# An antibody interface with a SHOCT domain-containing protein

The target was a SHOCT domain-containing protein from *Noviherbaspirillum cavernae*, and the sequence used may represent a single domain. Its binding site spanned several helices and their adjoining loops, mixing acidic, basic and nonpolar side chains.

Target sequence: MKTEDLEKMIFDPNTSQGDKDAALEELMKRLQEEAKAGGPEGASGEGGEESEIQKLLKKLMDGTITPEEMEKLKGLTGKSEEELKEMAGVDAGDPNDNSV

Starting antibody Fv: VH: DVQLQESGPSLVKPSQTLSLTCSVTGDLVRRGSWSWIRKFPGNRLEYMGYVDREGGTTYNPSLKSRISITRDTSKNQYYLDLNSVTTEDTATYYCANAAGDYWGQGTLVTVSA VL: DIVLTQSPATLSVTPGNSVSLSCRASQSVDQWLHWYQQKSHESPRLLIKYTKNRLSGIPSRFRGRGRGTRFRLSINSVETEDFGMYFCQQKYKLPYTFGGGTKLEIK

Backbone model:
Amino acid sequence: MKTEDLEKMIFDPNTSQGDKDAALEELMKRLQEEAKAGGPEGASGEGGEESEIQKLLKKLMDGTITPEEMEKLKGLTGKSEEELKEMAGVDAGDPNDNSV
Amino acid sequence: DVQLQESGPSLVKPSQTLSLTCSVTGDLVRRGSWSWIRKFPGNRLEYMGYVDREGGTTYNPSLKSRISITRDTSKNQYYLDLNSVTTEDTATYYCANAAGDYWGQGTLVTVSA
Amino acid sequence: DIVLTQSPATLSVTPGNSVSLSCRASQSVDQWLHWYQQKSHESPRLLIKYTKNRLSGIPSRFRGRGRGTRFRLSINSVETEDFGMYFCQQKYKLPYTFGGGTKLEIK
């Protein structure tokens, strides 16, 4: 499936949240593989501009995302801020450990 | 395996420009966002700024008039220039990716007449 | 600027005991608070992102918690390799300030 088809699924109001989540996970995987490979071939086609969702996801992975950009990413992905922050971390621990 | 290494002079005179290089291996500078951080005597850390994947920069407002962070993607390096230094700029300078999970070893720069 | 105040400045502990390090922000940083460790002659090492999210390879004895202006880093059953400096950093608002640090030392 092309990267642009994954993005179309994410933006389509008729796509279920489960399907949006799966498309987002695949998009993140491709963006991570692009960063590791360091090569000219990426998740998106060369010659086109990066989409807004790709830019925000890369900022999340880079650690340069701002709180305002996080709000945009929540709107685009349908994920909570907590879920997105966990995607930026590698080991979230027990999600039910909320003791104070 | 990502590695960062700072290089440059260890001694700079007041009023001169402090110029440092960060050499990156195991990743491409064009693909990431890259920062400079310094540690003053007495264990005070200061975030200086970063250059992003598009070459845009974000600086600590207190340094904005004196700082420049640039990159050379063909050499896989990025740079710090800090103008008009004083003895208060004496610190250990670190390069790090913007996420903070990869750091150079640090380089001590002393500003002294 | 958002000021981060870490306390205590020095914390002496016998290995095997547990400790809690405090970071207080002068204004809310929500959960945009990160924790670093720095041992003598080493670079800072990122331990925890976004208050509670441990990086890969960080032992589970390290736990972060908090929201808003008050944050803690707990270390259960301190090991000899845990001694060193600990810094909090906020990335909520530029400039991305650090706390003054807590030195964890052997009692």

Residues are numbered sequentially along each chain, with antibody positions marked heavy or light. All structures and binding outcomes described here were predicted by computation, and none was measured in an assay. A script chose the mutations, and each candidate was built on the running best and compared with it.

In the starting model, three heavy-chain loops converged on target D62. Heavy S33 hydrogen-bonded to it, heavy R53 formed a salt bridge with it, and heavy A99 made a backbone-to-backbone hydrogen bond. Heavy Y50 rested against target T64, while light W32 covered target I65, T66, P67 and M70.

## The first loop of each chain

The first candidate combined heavy R30Q, heavy G32S and light Q31E, and was predicted to be beneficial. Light Q31 had only grazed target E82 and K85, whereas the glutamate formed a salt bridge with that lysine. Heavy position 30 still had no stable contact, and heavy position 32 remained at the fringe of target D62. Elsewhere, the heavy S33 backbone gained a hydrogen bond to target D62, and light K91 gained one to the backbone of target G63. Heavy R31 lost its packing against target E34, and light R54 its backbone hydrogen bond with target D91. The new charge pair was a plausible source of the gain, although no mutation was isolated. All three were carried forward.

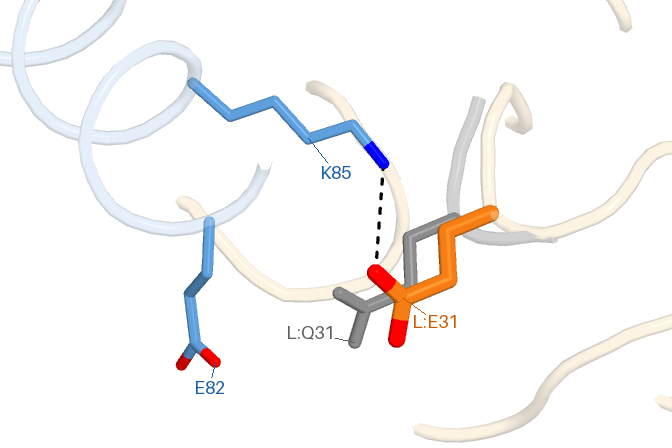
Light Q31E beside target E82 and K85, with the old side chain in gray, the new one in orange and target residues in blue. Each close-up shows one of several predicted models, with close polar atoms joined by dashes; the text goes by what most predictions agree on, which may be fewer bonds.

## Around target D62 and the adjacent nonpolar patch

Heavy S33R with heavy Y50R was predicted to be strongly deleterious. The antibody could no longer be placed reliably, so the arginines' contacts were unknown. Although arginine complements aspartate in charge, it may have been too large for the space where serine had bonded to target D62. The aromatic ring against target T64 was also removed.

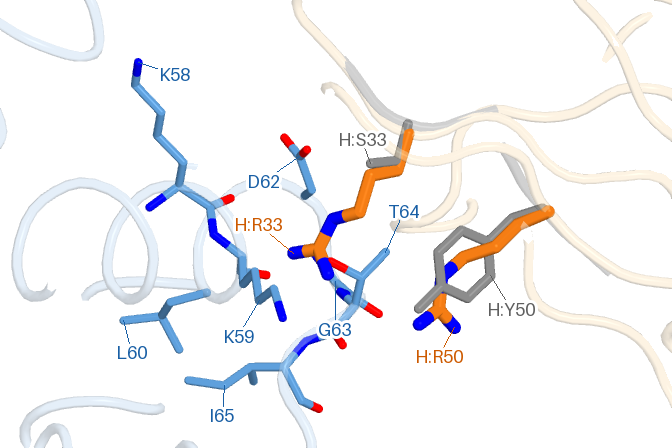
Heavy S33R and Y50R, laid onto the earlier pose, near target D62, G63 and T64.

The next candidate, heavy R53D with light W32S, was predicted to be very harmful and gave no dependable model of the complex. The first mutation put a negative charge where arginine had paired with target D62. The second removed the broad indole that had covered the nonpolar patch and hydrogen-bonded to target E81. Either could have accounted for the loss.

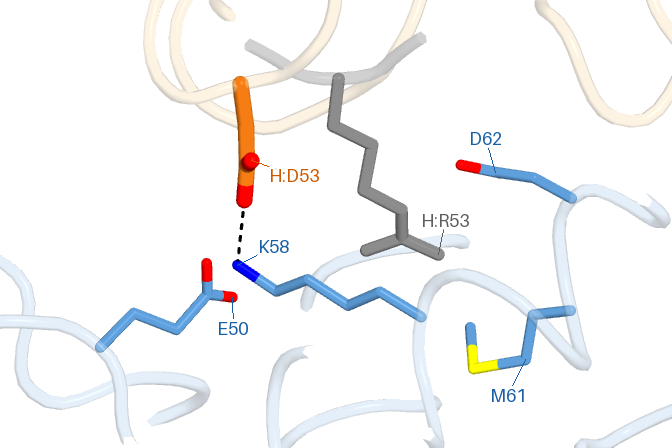
Heavy R53D with target E50, K58, M61 and D62.

Combining heavy S32G, heavy A99L and light W32S was likewise predicted to be highly deleterious, and the binding geometry was unresolved. Besides the loss of the tryptophan, leucine may have crowded the close backbone approach of heavy A99 to target D62. The reverted serine had made only marginal contact with that aspartate.

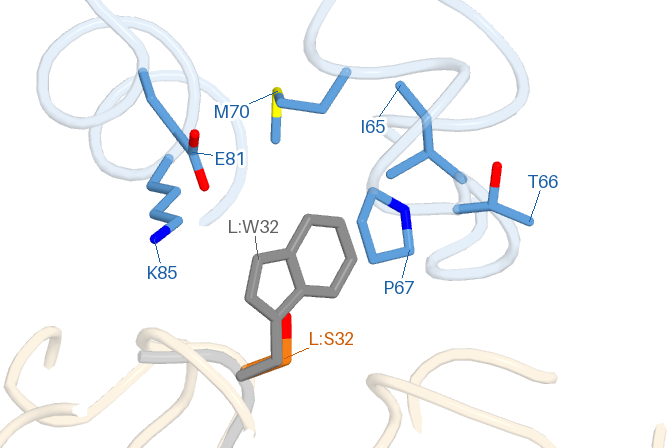
Light W32S, laid onto the earlier pose, facing target I65, T66, P67 and M70.

For heavy Y50K with heavy R53F, the predicted effect was severely harmful. No reliable pose emerged, but phenylalanine could not have preserved the salt bridge to target D62, and a flexible lysine was probably a poor substitute for the ring against target T64. Any relief from removing a positive charge near target K58 appeared insufficient.

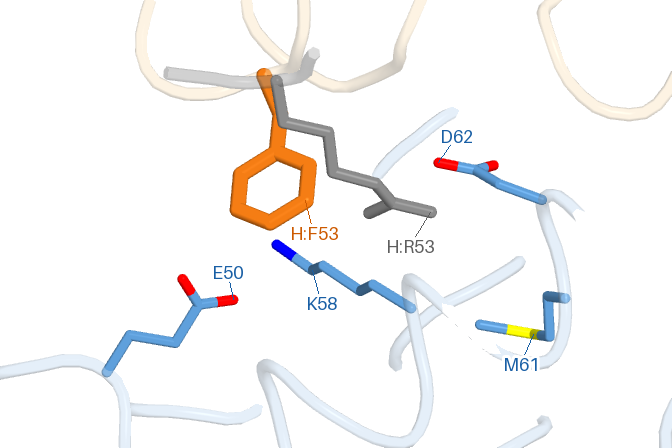
Heavy R53F among target E50, K58, M61 and D62.

Heavy A99K and light W32H together were predicted to be strongly deleterious, leaving the antibody's placement uncertain. Histidine retained an aromatic ring but offered less surface for the patch around target P67. Lysine, despite its favorable charge, may not have fitted where alanine had lain against target D62.

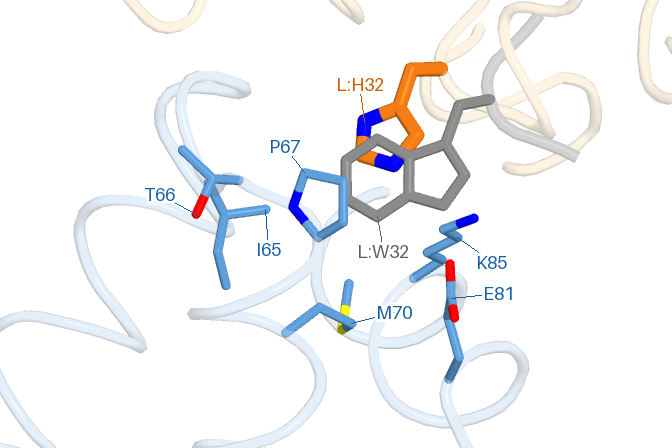
Light W32H opposite target I65, T66, P67 and M70.

A candidate carrying heavy R53Y and E54D was predicted to be very harmful, and its contacts could not be assigned. Tyrosine lacked the charge that had paired with target D62, which seemed the likelier cause. Aspartate shortened heavy position 54 but kept the negative charge that had sat near target E50.

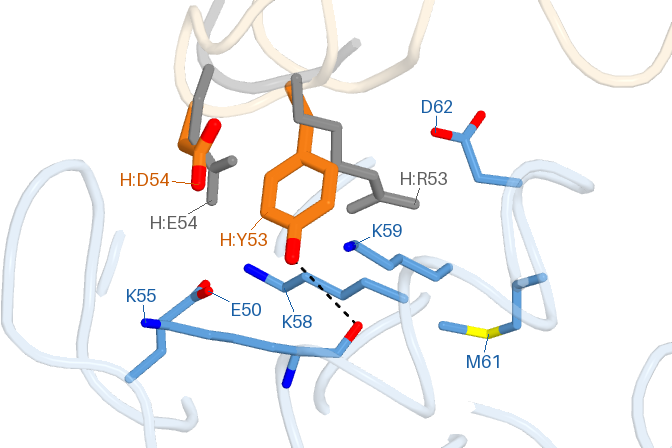
Heavy R53Y and E54D near target E50, K55, K58 and D62.

## Along CDR-H1 and the light-chain loops

Heavy Q30R, R31H and S33A were jointly predicted to be highly deleterious, with no trustworthy pose. In the running best, heavy Q30 had no stable partner, while heavy R31 lay against target G38 and bonded to its backbone. Alanine removed the heavy S33 hydroxyl that bonded to target D62, but this candidate alone could not separate the three effects.

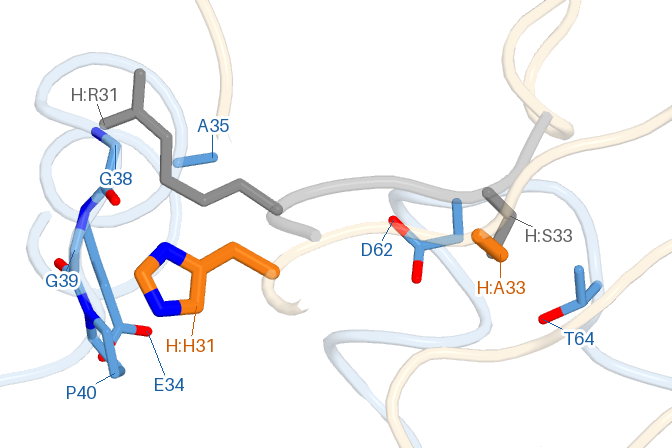
Heavy R31H and S33A with target A35, G38, D62 and T64.

Light D30G with light E31Q was predicted to be severely harmful, and the complex was poorly defined. Glycine removed a like-charge approach to target E81 but may have loosened the loop carrying light W32. Glutamine gave up the salt bridge to target K85. Because the starting design had adopted a pose with that glutamine, the lost bridge was probably not the whole explanation.

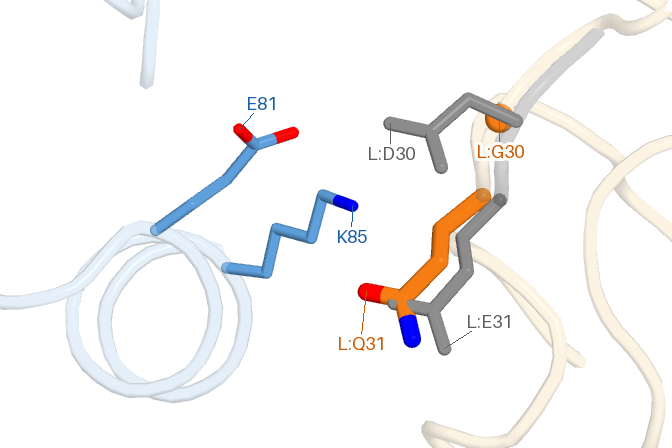
Light D30G and E31Q, laid onto the earlier pose, beside target E81 and K85.

Heavy Q30R and R31H, this time by themselves, were predicted to be about neutral and were not retained. Heavy position 30 again had no lasting contact, and the histidine rested against target A35 in place of the arginine's contacts with target G38. This candidate differed from the earlier triple mutant only in keeping heavy S33. That large loss could therefore be traced to heavy S33A in this background, most likely through the missing hydroxyl.

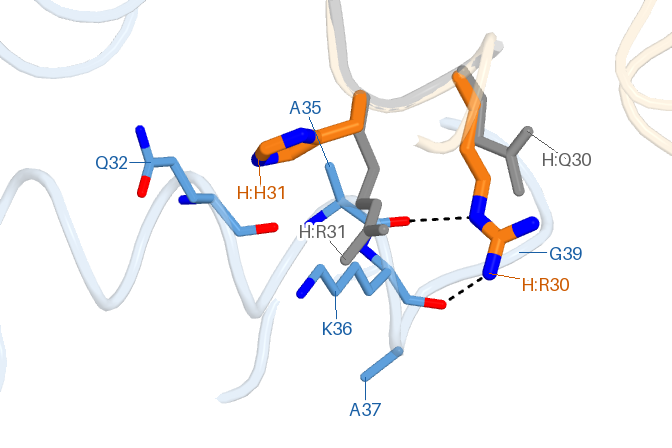
Heavy Q30R and R31H near target Q32, A35 and K36, with the old binder laid onto the new pose.

The combination of heavy S32P, heavy S33T and light S56E was predicted to be strongly deleterious and yielded no settled arrangement. Heavy S32 and light S56 had only brushed target D62 and V90, respectively. Proline may have distorted the loop, while threonine, though it kept a hydroxyl, added a methyl group where serine had fitted closely against target D62.

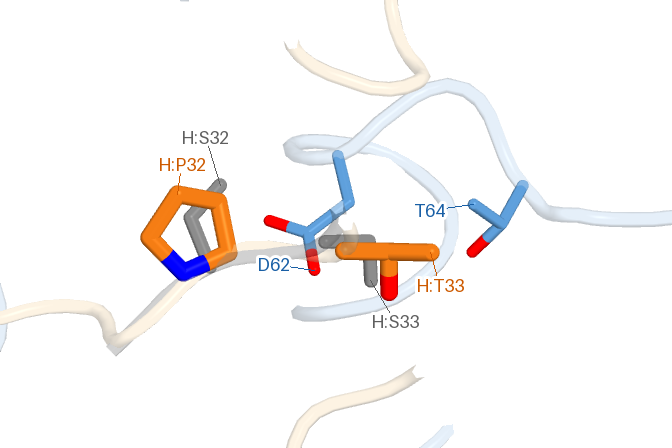
Heavy S32P and S33T, laid onto the earlier pose, with target D62 and T64.

## The rim near target A35 and the central contacts

Heavy D27T with heavy D101I was predicted to be helpful. Heavy D27 had scarcely reached target A35, whereas threonine hydrogen-bonded to that residue's backbone and lay against target K36. Heavy G26 gained a backbone hydrogen bond with target A37, and light N53 lost its bond to the backbone of target K85. Heavy position 101 went from a faint contact with target A92 to no stable contact. The contacts pointed to the threonine, although shedding two negative charges may also have suited this acidic target. Both mutations entered the running best.

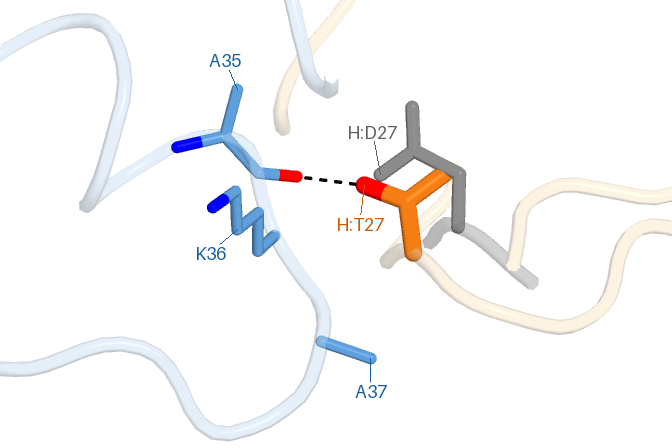
Heavy D27T alongside target A35, K36 and A37.

Heavy Y50F, light W32I and light S56Y were together predicted to be very harmful, and no pose could be trusted. Phenylalanine kept the ring that had met target T64, and light S56 had lacked a stable contact. Suspicion thus fell on isoleucine, which was nonpolar but lacked tryptophan's flat face and its hydrogen-bond donor for target E81. Its effect was not isolated.

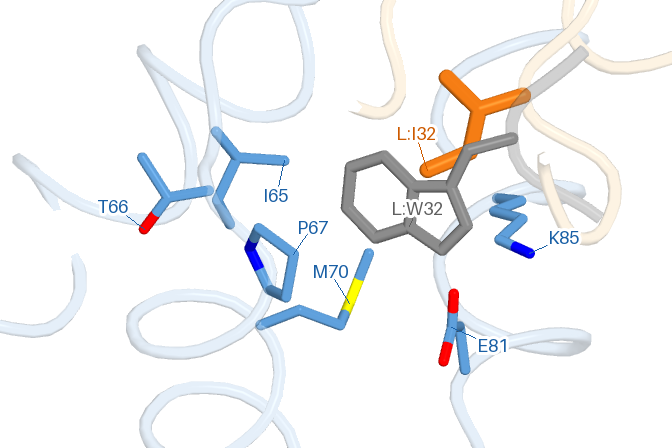
Light W32I with target I65, T66, P67, M70 and E81.

For heavy R31L, S32A and R53E, the predicted effect was strongly deleterious, and the pose shifted. Glutamate formed a salt bridge with target K58 in place of arginine's bridge to target D62, and approached the like-charged target E50. Leucine met target P40, giving up packing against target A35 and hydrogen bonds to the backbone of target E34 and K36. Alanine made no stable contact. Heavy G26 and T27 lost their bonds to the rim, and heavy S33 its backbone bond to target D62. New contacts, including a salt bridge from heavy E54 to target K55, apparently did not compensate.

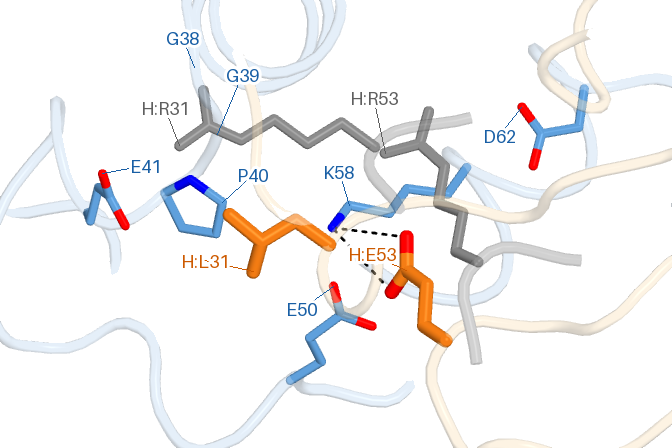
Heavy R31L and R53E with target P40, E50, K58 and D62.

Heavy T27D, heavy R31T and light R54Y were predicted to be beneficial and were retained. The pose shifted here too. Heavy T31 exchanged arginine's hydrogen bonds for a backbone bond to target Q32 and nestled against target A35 and K36. Heavy L28 also met target K36, while heavy R53 bonded to target Q32, lay against target D62 and escaped its like-charge approach to target K58. Light Y54 only skimmed target E86, where the arginine had had no stable partner. On the other side, heavy D27 traded threonine's rim contacts for proximity to the like-charged target D91, heavy G26 lost its bond to target A37, and heavy A99 lost its packing against target D62. The compact heavy T31 may have allowed a better overall fit, but the three contributions were not separated.

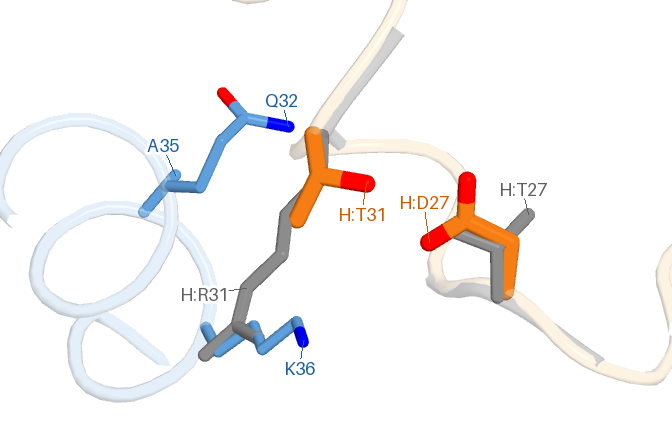
Heavy R31T and T27D near target Q32, A35 and K36, with the old binder laid onto the new pose.

## The interface as a whole

This last candidate was the overall best, predicted to be far better than the start and with a confidently modelled interface. It carried heavy R30Q, R31T, G32S and D101I and light Q31E and R54Y, heavy position 27 having returned to aspartate.

Final sequence: VH: DVQLQESGPSLVKPSQTLSLTCSVTGDLVQTSSWSWIRKFPGNRLEYMGYVDREGGTTYNPSLKSRISITRDTSKNQYYLDLNSVTTEDTATYYCANAAGIYWGQGTLVTVSA VL: DIVLTQSPATLSVTPGNSVSLSCRASQSVDEWLHWYQQKSHESPRLLIKYTKNYLSGIPSRFRGRGRGTRFRLSINSVETEDFGMYFCQQKYKLPYTFGGGTKLEIK

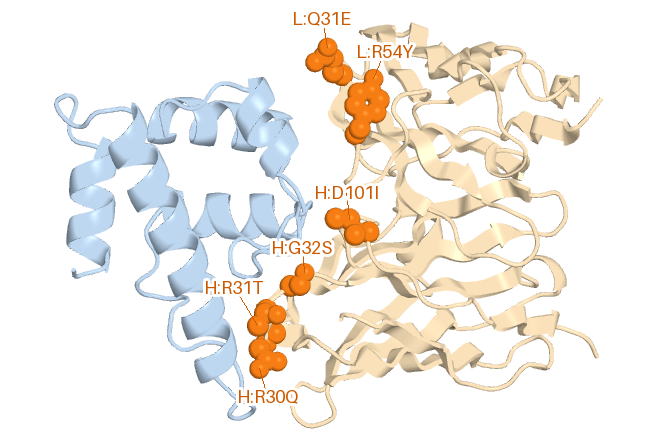
The final complex, with the target in pale blue, the binder in pale orange and side chains that differ from the start as orange spheres.

The predictions favored a binder that surrounded target D62 with a small hydroxyl side chain at heavy 33, arginine at heavy 53 and a small residue at heavy 99. They also favored keeping tryptophan at light 32 over the patch around target P67 and tyrosine at heavy 50 against target T64. Of these preferences, only that at heavy 33 was isolated. Gains accompanied changes at the edges, notably glutamate at light 31 opposite target K85 and threonine at heavy 31 against target A35 and K36. The changes to avoid were those that enlarged the small residues beside target D62, removed its hydroxyl or positively charged partner, or shrank the aromatic surface over the nonpolar patch.